The target was a YdhG-like domain-containing protein from the Terrabacteria group, or possibly one domain of it: MDKVFDRLRAILDPYLDALVVTVDGPGNFYLNTADVASNGRPRAFGGVQTKKNYVSYHLMPVYENPDLLRDISPKLRARMQGKSCFNFKTVDEDLFAQLADLTGRGYSDFEMQGKLSNG

The starting design was an 89-residue minibinder: GEEEEREAALRQLRRIVDQVLRIIRRRRFRGRAVRNSLIFLAYMIYQYREFLPEEDIRGVAEYAIRRMREDPILRPFAKEFEEIYRGFQ

Backbone model:
């Protein structure tokens, strides 16, 4: 689990300067934008959480804009739980590369929609 | 222990303040977009009442206000933040 967490967590490295680290602990890392959603609550971006039997990668841009999921591979889609989480028990570099691409597209979508804070 | 958890929560909350102020300072925008970041900041400070005593929460809010007042770029937002934060009380 530690290697799976570390590899998924590394996907978020390019975005740390522009987002707010709200959780940073053992097996638990989370980012918000400096923005509030329409319900008045802090807008989440995503994170990584170690669970008992898997590691969960959370990506809120795909929850807010499901069109981002249109072209993801069937294998990556099979790892989804709910509308914004992707679950993994082992390192899968091909799927993690696809997650990195999806994360970049999610970040760009939030930027275009003015959801990263301040525009 | 409990004191270590309190100090960790306080450090994390101060990190959140610093991160938000850096983002506001760097984005060079006005109006509603800045207001949303001020609301975010006020919400996060208020939410930490679940982990920190009232005096710590008040101290962090005062820290955020002081940081804004001391920075010419951020200073225009200090009064608006104070008003927003008061609305969470």
């Amino acid at each position: 689990m530690d290697k799976v967490f570390d590899r998924l967590r590394a996907i978020l490295d390019p975005y740390l300067d522009a987002l707010v680290v709200t959780v940073d602990g053992p097996g638990n890392f989370y980012l918000n934008t400096a923005d509030v959603a329409s319900n008045g609550r802090p807008r989440a971006f995503g994170g990584v959480q170690t669970k008992k039997n898997y590691v969960s990668y959370h990506l809120m841009p795909v929850y807010e804009n499901p069109d981002l999921l249109r072209d993801i591979s069937p294998k990556l889609r099979a790892r989804m739980q709910g509308k914004s989480c992707f679950n993994f028990k082992t390192v899968d570099e091909d799927l993690f590369a696809q997650l990195a691409d999806l994360t970049g597209r999610g970040y760009s979508d939030f930027e275009m929609q003015g959801k990263l804070s301040n525009g | 222990g409990e004191e270590e958890e309190r100090e960790a929560a306080l450090r994390q909350l101060r990190r959140i303040v610093d991160q938000v102020l850096r983002i506001i300072r760097r984005r060079r925008f006005r109006g509603r977009a800045v207001r949303n970041s001020l609301i975010f900041l006020a919400y996060m400070i208020y939410q930490y009442r679940e982990f920190l005593p009232e005096e710590d929460i008040r101290g962090v809010a005062e820290y955020a206000i002081r940081r804004m007042r001391e920075d010419p770029i951020l200073r225009p937002f200090a009064k608006e933040f104070e008003e927003i934060y008061r609305g969470f009380q």

The site centred on a target strand running from Val20 to Asp24. The binder's first helix lay against this strand and the nearby Asp17, while its second helix covered a target loop containing Ala34, Asp35, Val36 and Pro42. The target's tail, Ser117 to Gly119, bordered the site. All structures and outcomes here were computed predictions, and none was tested by experiment. Each trial applied a pair of swaps to the template, meaning the best design so far.

## Trial 1: R27F + F40Q

Binder Phe40, on the second helix, rested against target Val20, Asn32, Ala34, Asp35 and Pro42, while Arg27 on the first helix grazed the target's tail. Predicted affinity fell sharply, and the starting design remained the template. The variant could not be placed reliably on the target. Polar glutamine may have suited the partly hydrophobic patch poorly, although either swap could have been responsible.

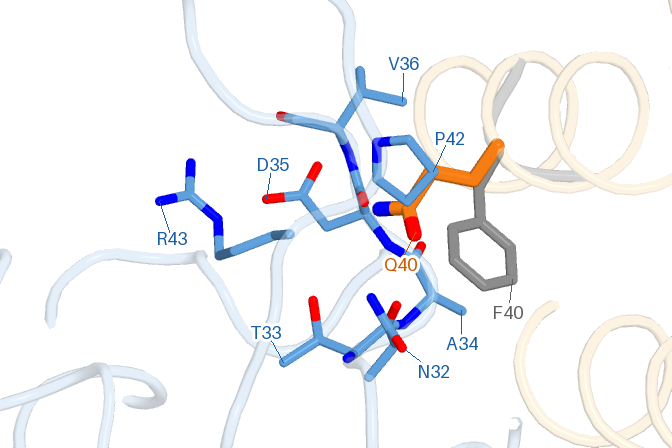
F40Q overlaid on the template near target Asn32, Ala34 and Pro42, with the old side chain gray, the new one orange and target residues blue. Dashes in these pictures mark polar contacts in a single prediction; the discussion ignores those that don't recur across predictions.

## Trial 2: F29M + F40I

Binder Phe40 was changed again, this time with Phe29, which leaned on target Ser117 from the end of the first helix. The pair was predicted to destabilize the complex greatly. No dependable binding geometry emerged. Both replacements were hydrophobic, which suggested that shape also mattered at one or both positions.

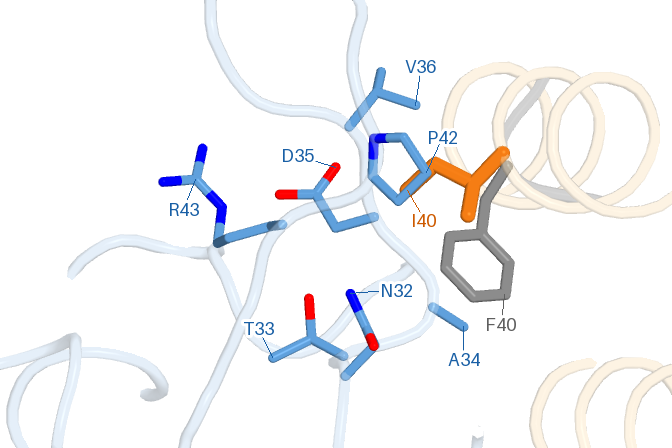
F40I overlaid on the template beside target Ala34, Asp35 and Pro42.

## Trial 3: F29G + A33G

Both of these binder residues met the target's tail, Phe29 at Ser117 and the loop residue Ala33 at Asn118. The variant was far inferior by the score, and its position on the target was uncertain. Glycine offers no side chain for packing and frees the backbone, so two of them may have loosened the turn between the helices.

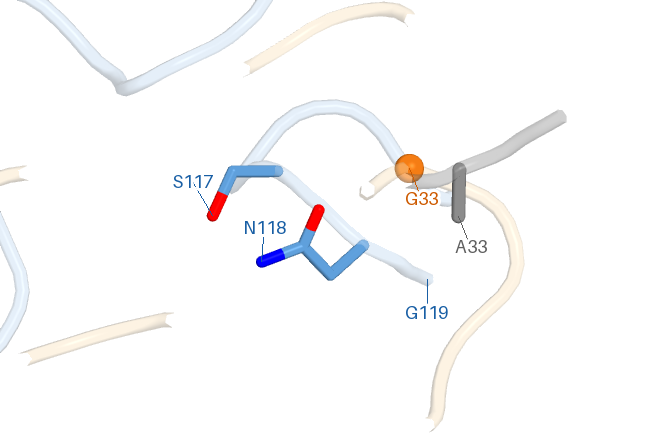
A33G overlaid on the template near target Ser117, Asn118 and Gly119.

## Trial 4: I23Q + F40M

Ile23 on the binder's first helix nestled against target Ala18, Leu19 and Ala34, sharing the last with binder Phe40. Replacing both caused a steep fall in predicted affinity and left no trustworthy model of the complex. Burying an amide among these nonpolar residues was plausibly costly, but the methionine's part could not be separated.

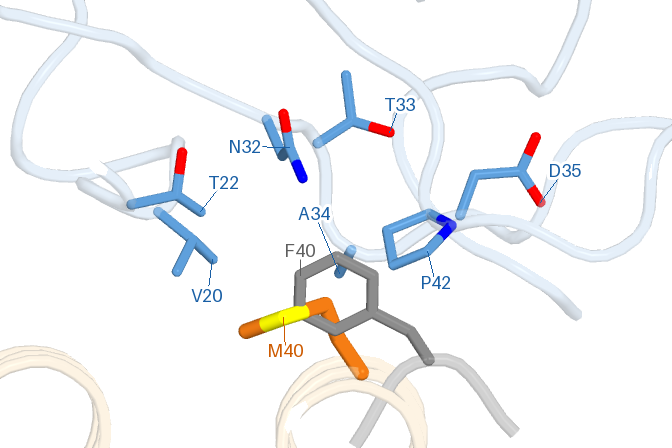
F40M with target Val20, Asn32, Ala34 and Pro42.

## Trial 5: R26Y + I39Y

Arg26 on the binder's first helix held target Asp17 through a salt bridge and a hydrogen bond to its backbone. Ile39 on the second helix touched target Val36. This design was inferior by the score. Tyr39 still reached Val36, but Tyr26 found no lasting partner. Elsewhere, binder Arg27 gained packing against target Ser117, and binder Phe40 lost its contact with target Asp35. The missing charge pair was a likely cost.

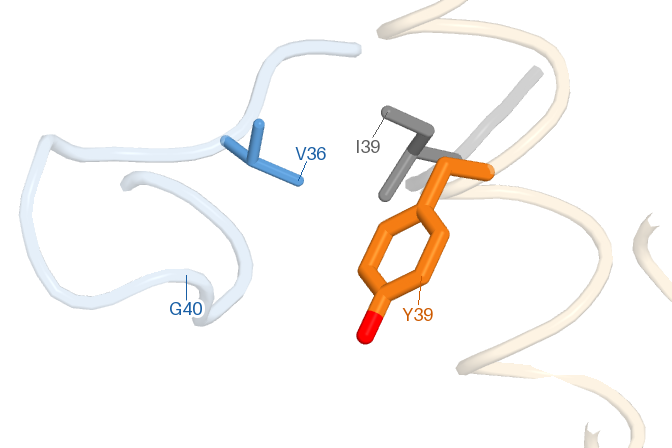
I39Y beside target Val36 and Gly40.

## Trial 6: R26L + F29Y

These swaps replaced binder Arg26, paired with target Asp17, and binder Phe29, in contact with target Ser117. Predicted affinity fell a long way. Neither new residue engaged the target steadily, and the salt bridge from binder Arg15 to target Asp24 also disappeared. Binder Arg27 settled against Ser117, apparently too little to offset a weaker hold on both aspartates.

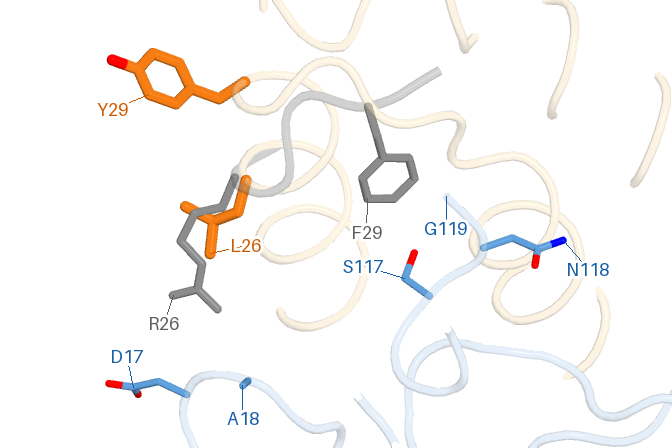
R26L + F29Y with target Asp17, Ala18 and Ser117.

## Trial 7: R15W + V20I

On the binder's first helix, Arg15 formed a salt bridge with target Asp24, and Val20 sat against the target's own Val20. The swaps were predicted to destabilize the complex severely, and the new contacts could not be assigned. Tryptophan could not supply the charge, and isoleucine's extra carbon may have crowded the strand.

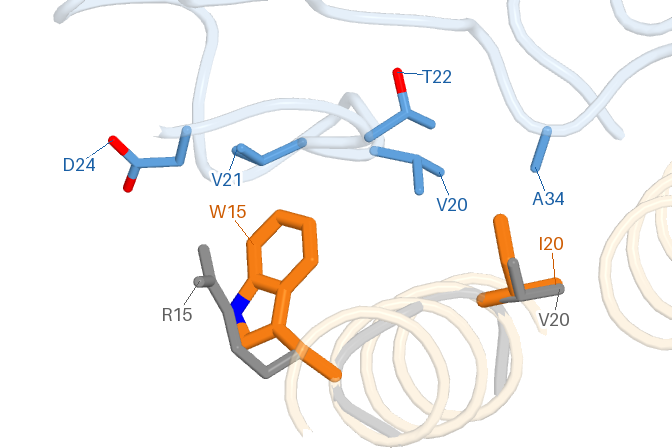
R15W + V20I overlaid on the template along target Val20, Val21, Thr22 and Asp24.

## Trial 8: R27Y + S37H

Binder Arg27 only brushed the target, whereas Ser37 on the second helix lay against target Ala34 and hydrogen-bonded to its backbone. By the score, the result was far inferior. The binder adopted a different pose, with Tyr27 against target Leu16 and hydrogen-bonded to Asp24, and His37 against target Val20 and bonded to the backbone of Val21. Histidine may have been too large for the space serine had occupied.

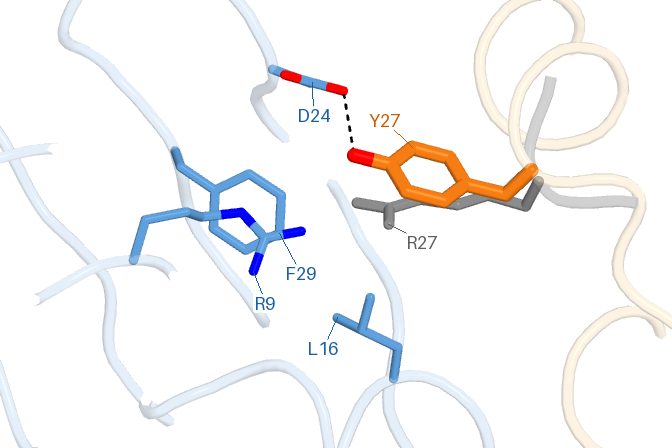
R27Y near target Leu16 and Asp24, with the template overlaid on the variant.

## Trial 9: V20G + R22L

Binder Val20 touched target Val20, and Arg22 on the same helix gripped both the carboxylate and the backbone of target Asp17. A large fall in predicted affinity followed, with no convincing placement of the binder. Lost packing, a helix weakened by glycine and the missing salt bridge could each have contributed.

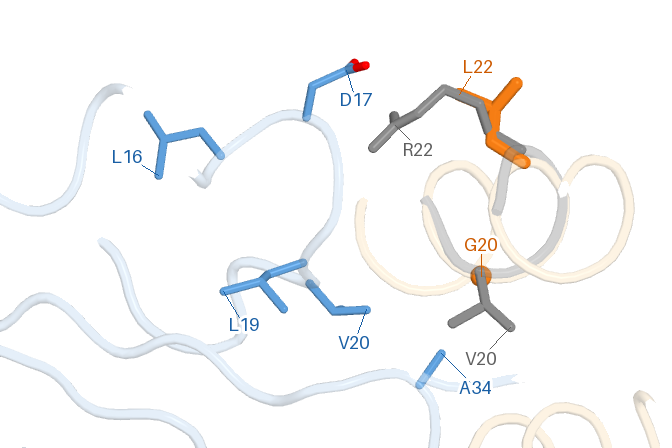
V20G + R22L overlaid on the template near target Asp17, Leu19 and Val20.

## Trial 10: R26K + F40V

In the template, still the starting design, binder Arg26 paired with target Asp17, and binder Phe40 spanned the target's strand and loop. Predicted affinity rose, and this variant became the template.

Lys26 kept the salt bridge without the backbone hydrogen bond. Val40 retained target Ala34, Asp35 and Pro42 but no longer reached Val20 or Asn32, while binder Arg27 gained a hydrogen bond to target Ser117. A compact side chain may have let the second helix seat better. Neither swap was isolated, however, and the earlier replacements at position 40, including the similar isoleucine, had each come with a different partner.

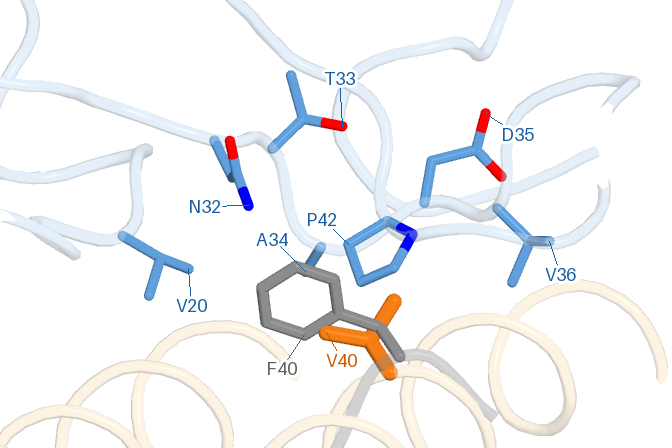
F40V among target Val20, Asn32, Ala34, Asp35 and Pro42.

## Trial 11: Q19K + Y43F

Gln19 on the binder's first helix lay across target Val20 and Val21 and hydrogen-bonded to the latter's backbone. Tyr43 on the second helix rested on target Arg41 and Pro42. The variant proved far inferior by the score, and its pose was unresolved. Lysine probably fitted the valines less well than a neutral amide, though losing the tyrosine hydroxyl may also have mattered.

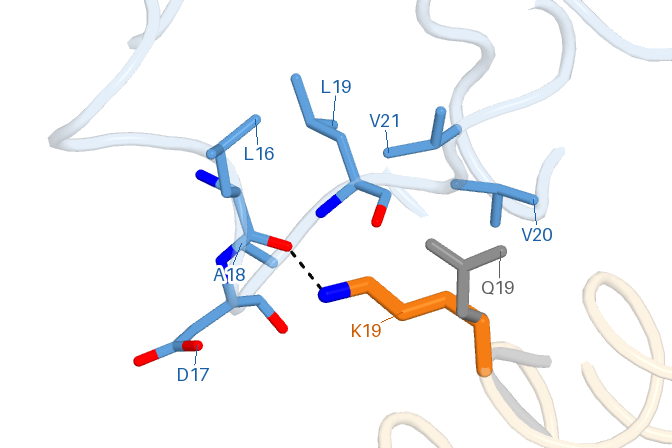
Q19K beside target Leu19, Val20 and Val21.

## Trial 12: A33G + N36Q

Binder Ala33 now only skimmed target Asn118 and Gly119. Asn36 on the second helix hydrogen-bonded to target Asp35 and touched Val36. The swaps were predicted to stabilize the complex, and both were carried into the template.

Gly33 remained at the margin, and Gln36 kept the packing but lost the hydrogen bond. Binder Met44 gained a contact with target Val20, perhaps because the second helix shifted a little. Glycine was thus tolerated at position 33, hinting that F29G, or the two glycines together, had caused the loss in trial 3.

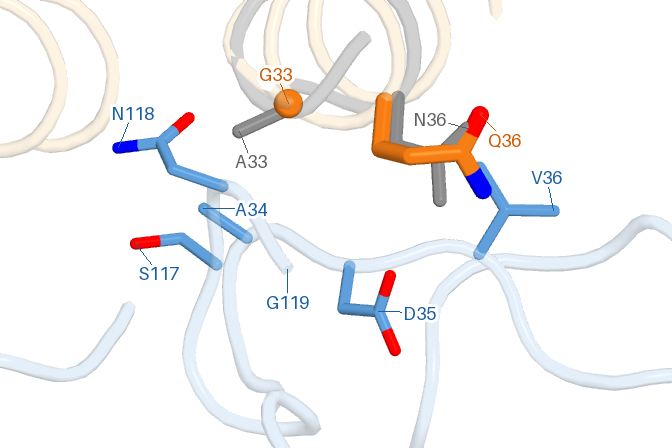
A33G + N36Q with target Asp35, Val36, Asn118 and Gly119.

## Trial 13: R27Q + Q36Y

Binder Arg27 hydrogen-bonded to target Ser117 and leaned on Asn118, while binder Gln36 touched target Val36. Predicted affinity fell steeply. Gln27 kept the hydrogen bond, now packing against Ser117, and Tyr36 reached target Gly119 as well as Val36. Binder Ile16, however, lost its contact with target Thr22. Changes near the tail may have tilted the binder off the strand, though the contacts explained the size of the fall poorly.

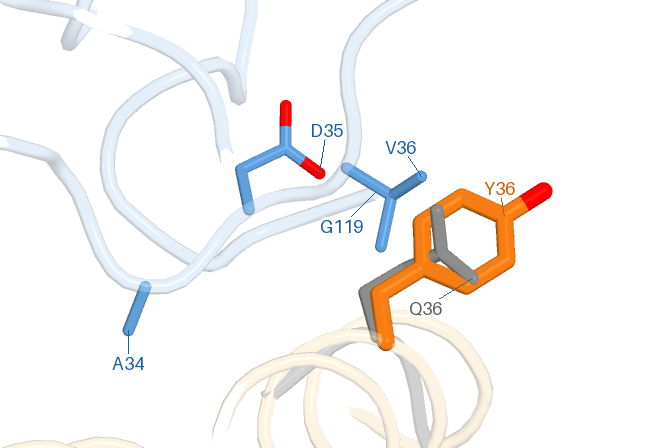
Q36Y near target Asp35, Val36 and Gly119.

## Trial 14: Q19L + Y43M

This pair replaced binder Gln19, bonded to the backbone of target Val21, and binder Tyr43, which covered target Arg41 and Pro42. The complex was predicted to be strongly destabilized, and no reliable arrangement was found. Leucine could not form the hydrogen bond, a likely penalty. As in trial 11, though, the two positions changed together.

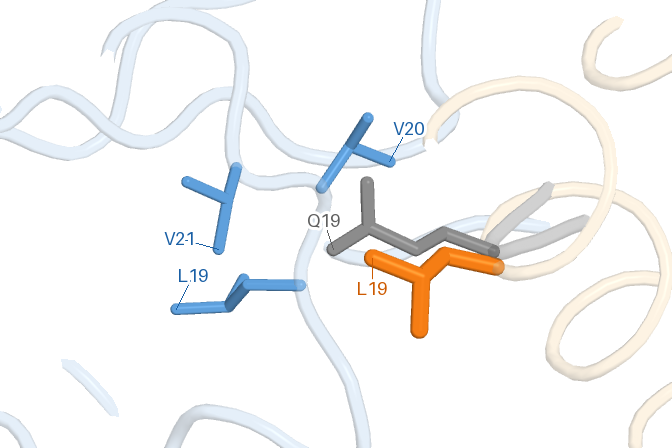
Q19L overlaid on the template at target Leu19, Val20 and Val21.

## Trial 15: R32E + I39M

Arg32 in the binder's loop had no persistent contact with the target, and binder Ile39 pressed on target Val36. The design was much inferior by the score. Glu32 likewise found no partner, and Met39 merely grazed Val36. Looser packing may have contributed, as may the charge reversal, since negative charge could disfavor approach to a site with several aspartates.

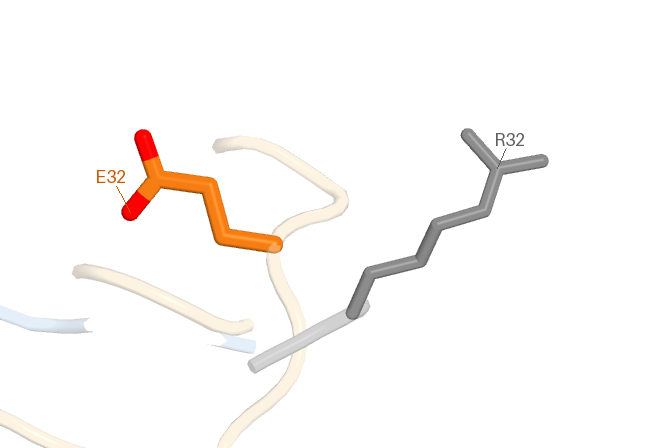
R32E, with no target residue near enough to be drawn.

## Trial 16: I16M + R32L

Ile16 on the binder's first helix sat against target Val20 and Thr22, whereas binder Arg32 lay outside the interface. Predicted affinity fell heavily, and the binder's placement became doubtful. Flexible methionine may have fitted the strand less snugly than branched isoleucine. Arg32 might also have had an indirect role that its contacts did not reveal.

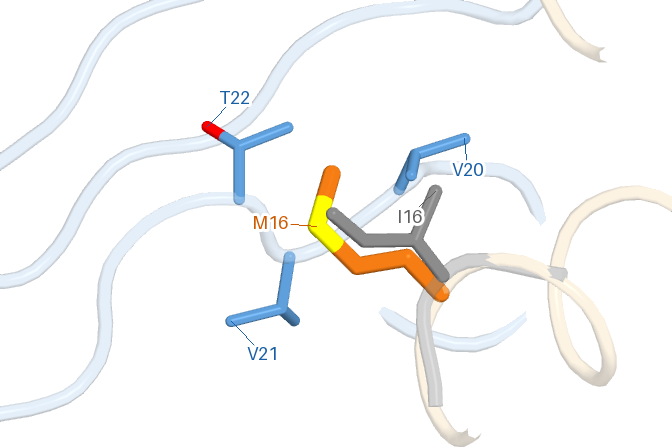
I16M overlaid on the template against target Val20, Val21 and Thr22.

## Trial 17: R30Y + M44R

Arg30 ended the binder's first helix without a steady partner on the target. Met44 on the second helix lay among target Val20, Thr22, Asn32 and Pro42. These swaps were predicted to destabilize the complex greatly and gave no credible pose. Forcing a charge into the methionine's packed surroundings was the likelier cause.

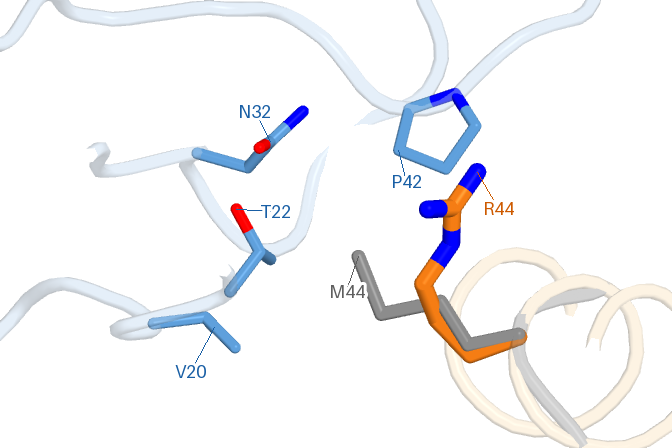
M44R overlaid on the template among target Val20, Thr22, Asn32 and Pro42.

## The final design

The best design came from trial 12 and carried R26K + A33G + N36Q + F40V. It was superior to the start by the score, and its interface was predicted with confidence.

Its sequence was: GEEEEREAALRQLRRIVDQVLRIIRKRRFRGRGVRQSLIVLAYMIYQYREFLPEEDIRGVAEYAIRRMREDPILRPFAKEFEEIYRGFQ

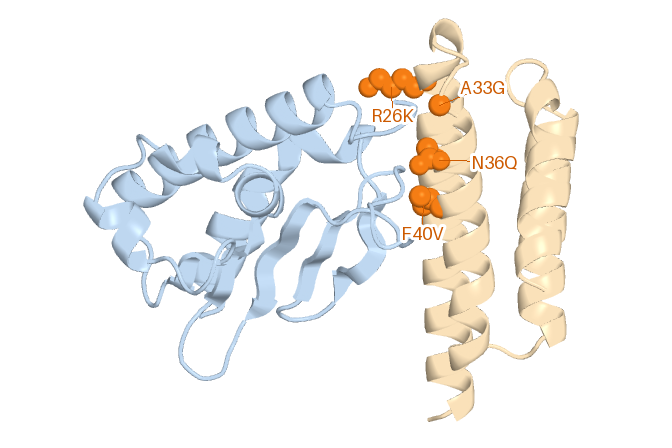
The final complex, with the target pale blue, the binder pale orange and the side chains that differ from the start as orange spheres.

## What the target wanted

The predictions favored a first helix that covered target Val20 and its neighbours with branched hydrophobic residues, namely binder Ile16, Val20 and Ile23. Around them, the neutral amides of binder Gln12 and Gln19 bonded to the backbone of target Val21. Positive charges met the acidic groups, binder Arg15 pairing with target Asp24, and binder Arg22 and Lys26 with target Asp17.

On the binder's second helix, the favored arrangement put small, polar Ser37 at the backbone of target Ala34, Gln36 and Ile39 against target Val36, and compact Val40 and aromatic Tyr43 over target Pro42. Nonpolar binder Met44 linked the target's strand and loop, and binder Arg27 held the tail.

Designs were predicted to fare worse when they removed the salt bridges, put polar or charged groups at binder positions 23, 40 or 44, placed rings at 36 or 37, or replaced binder Phe29 or Ile39. Because every swap had a partner, these preferences remained inferences about single positions.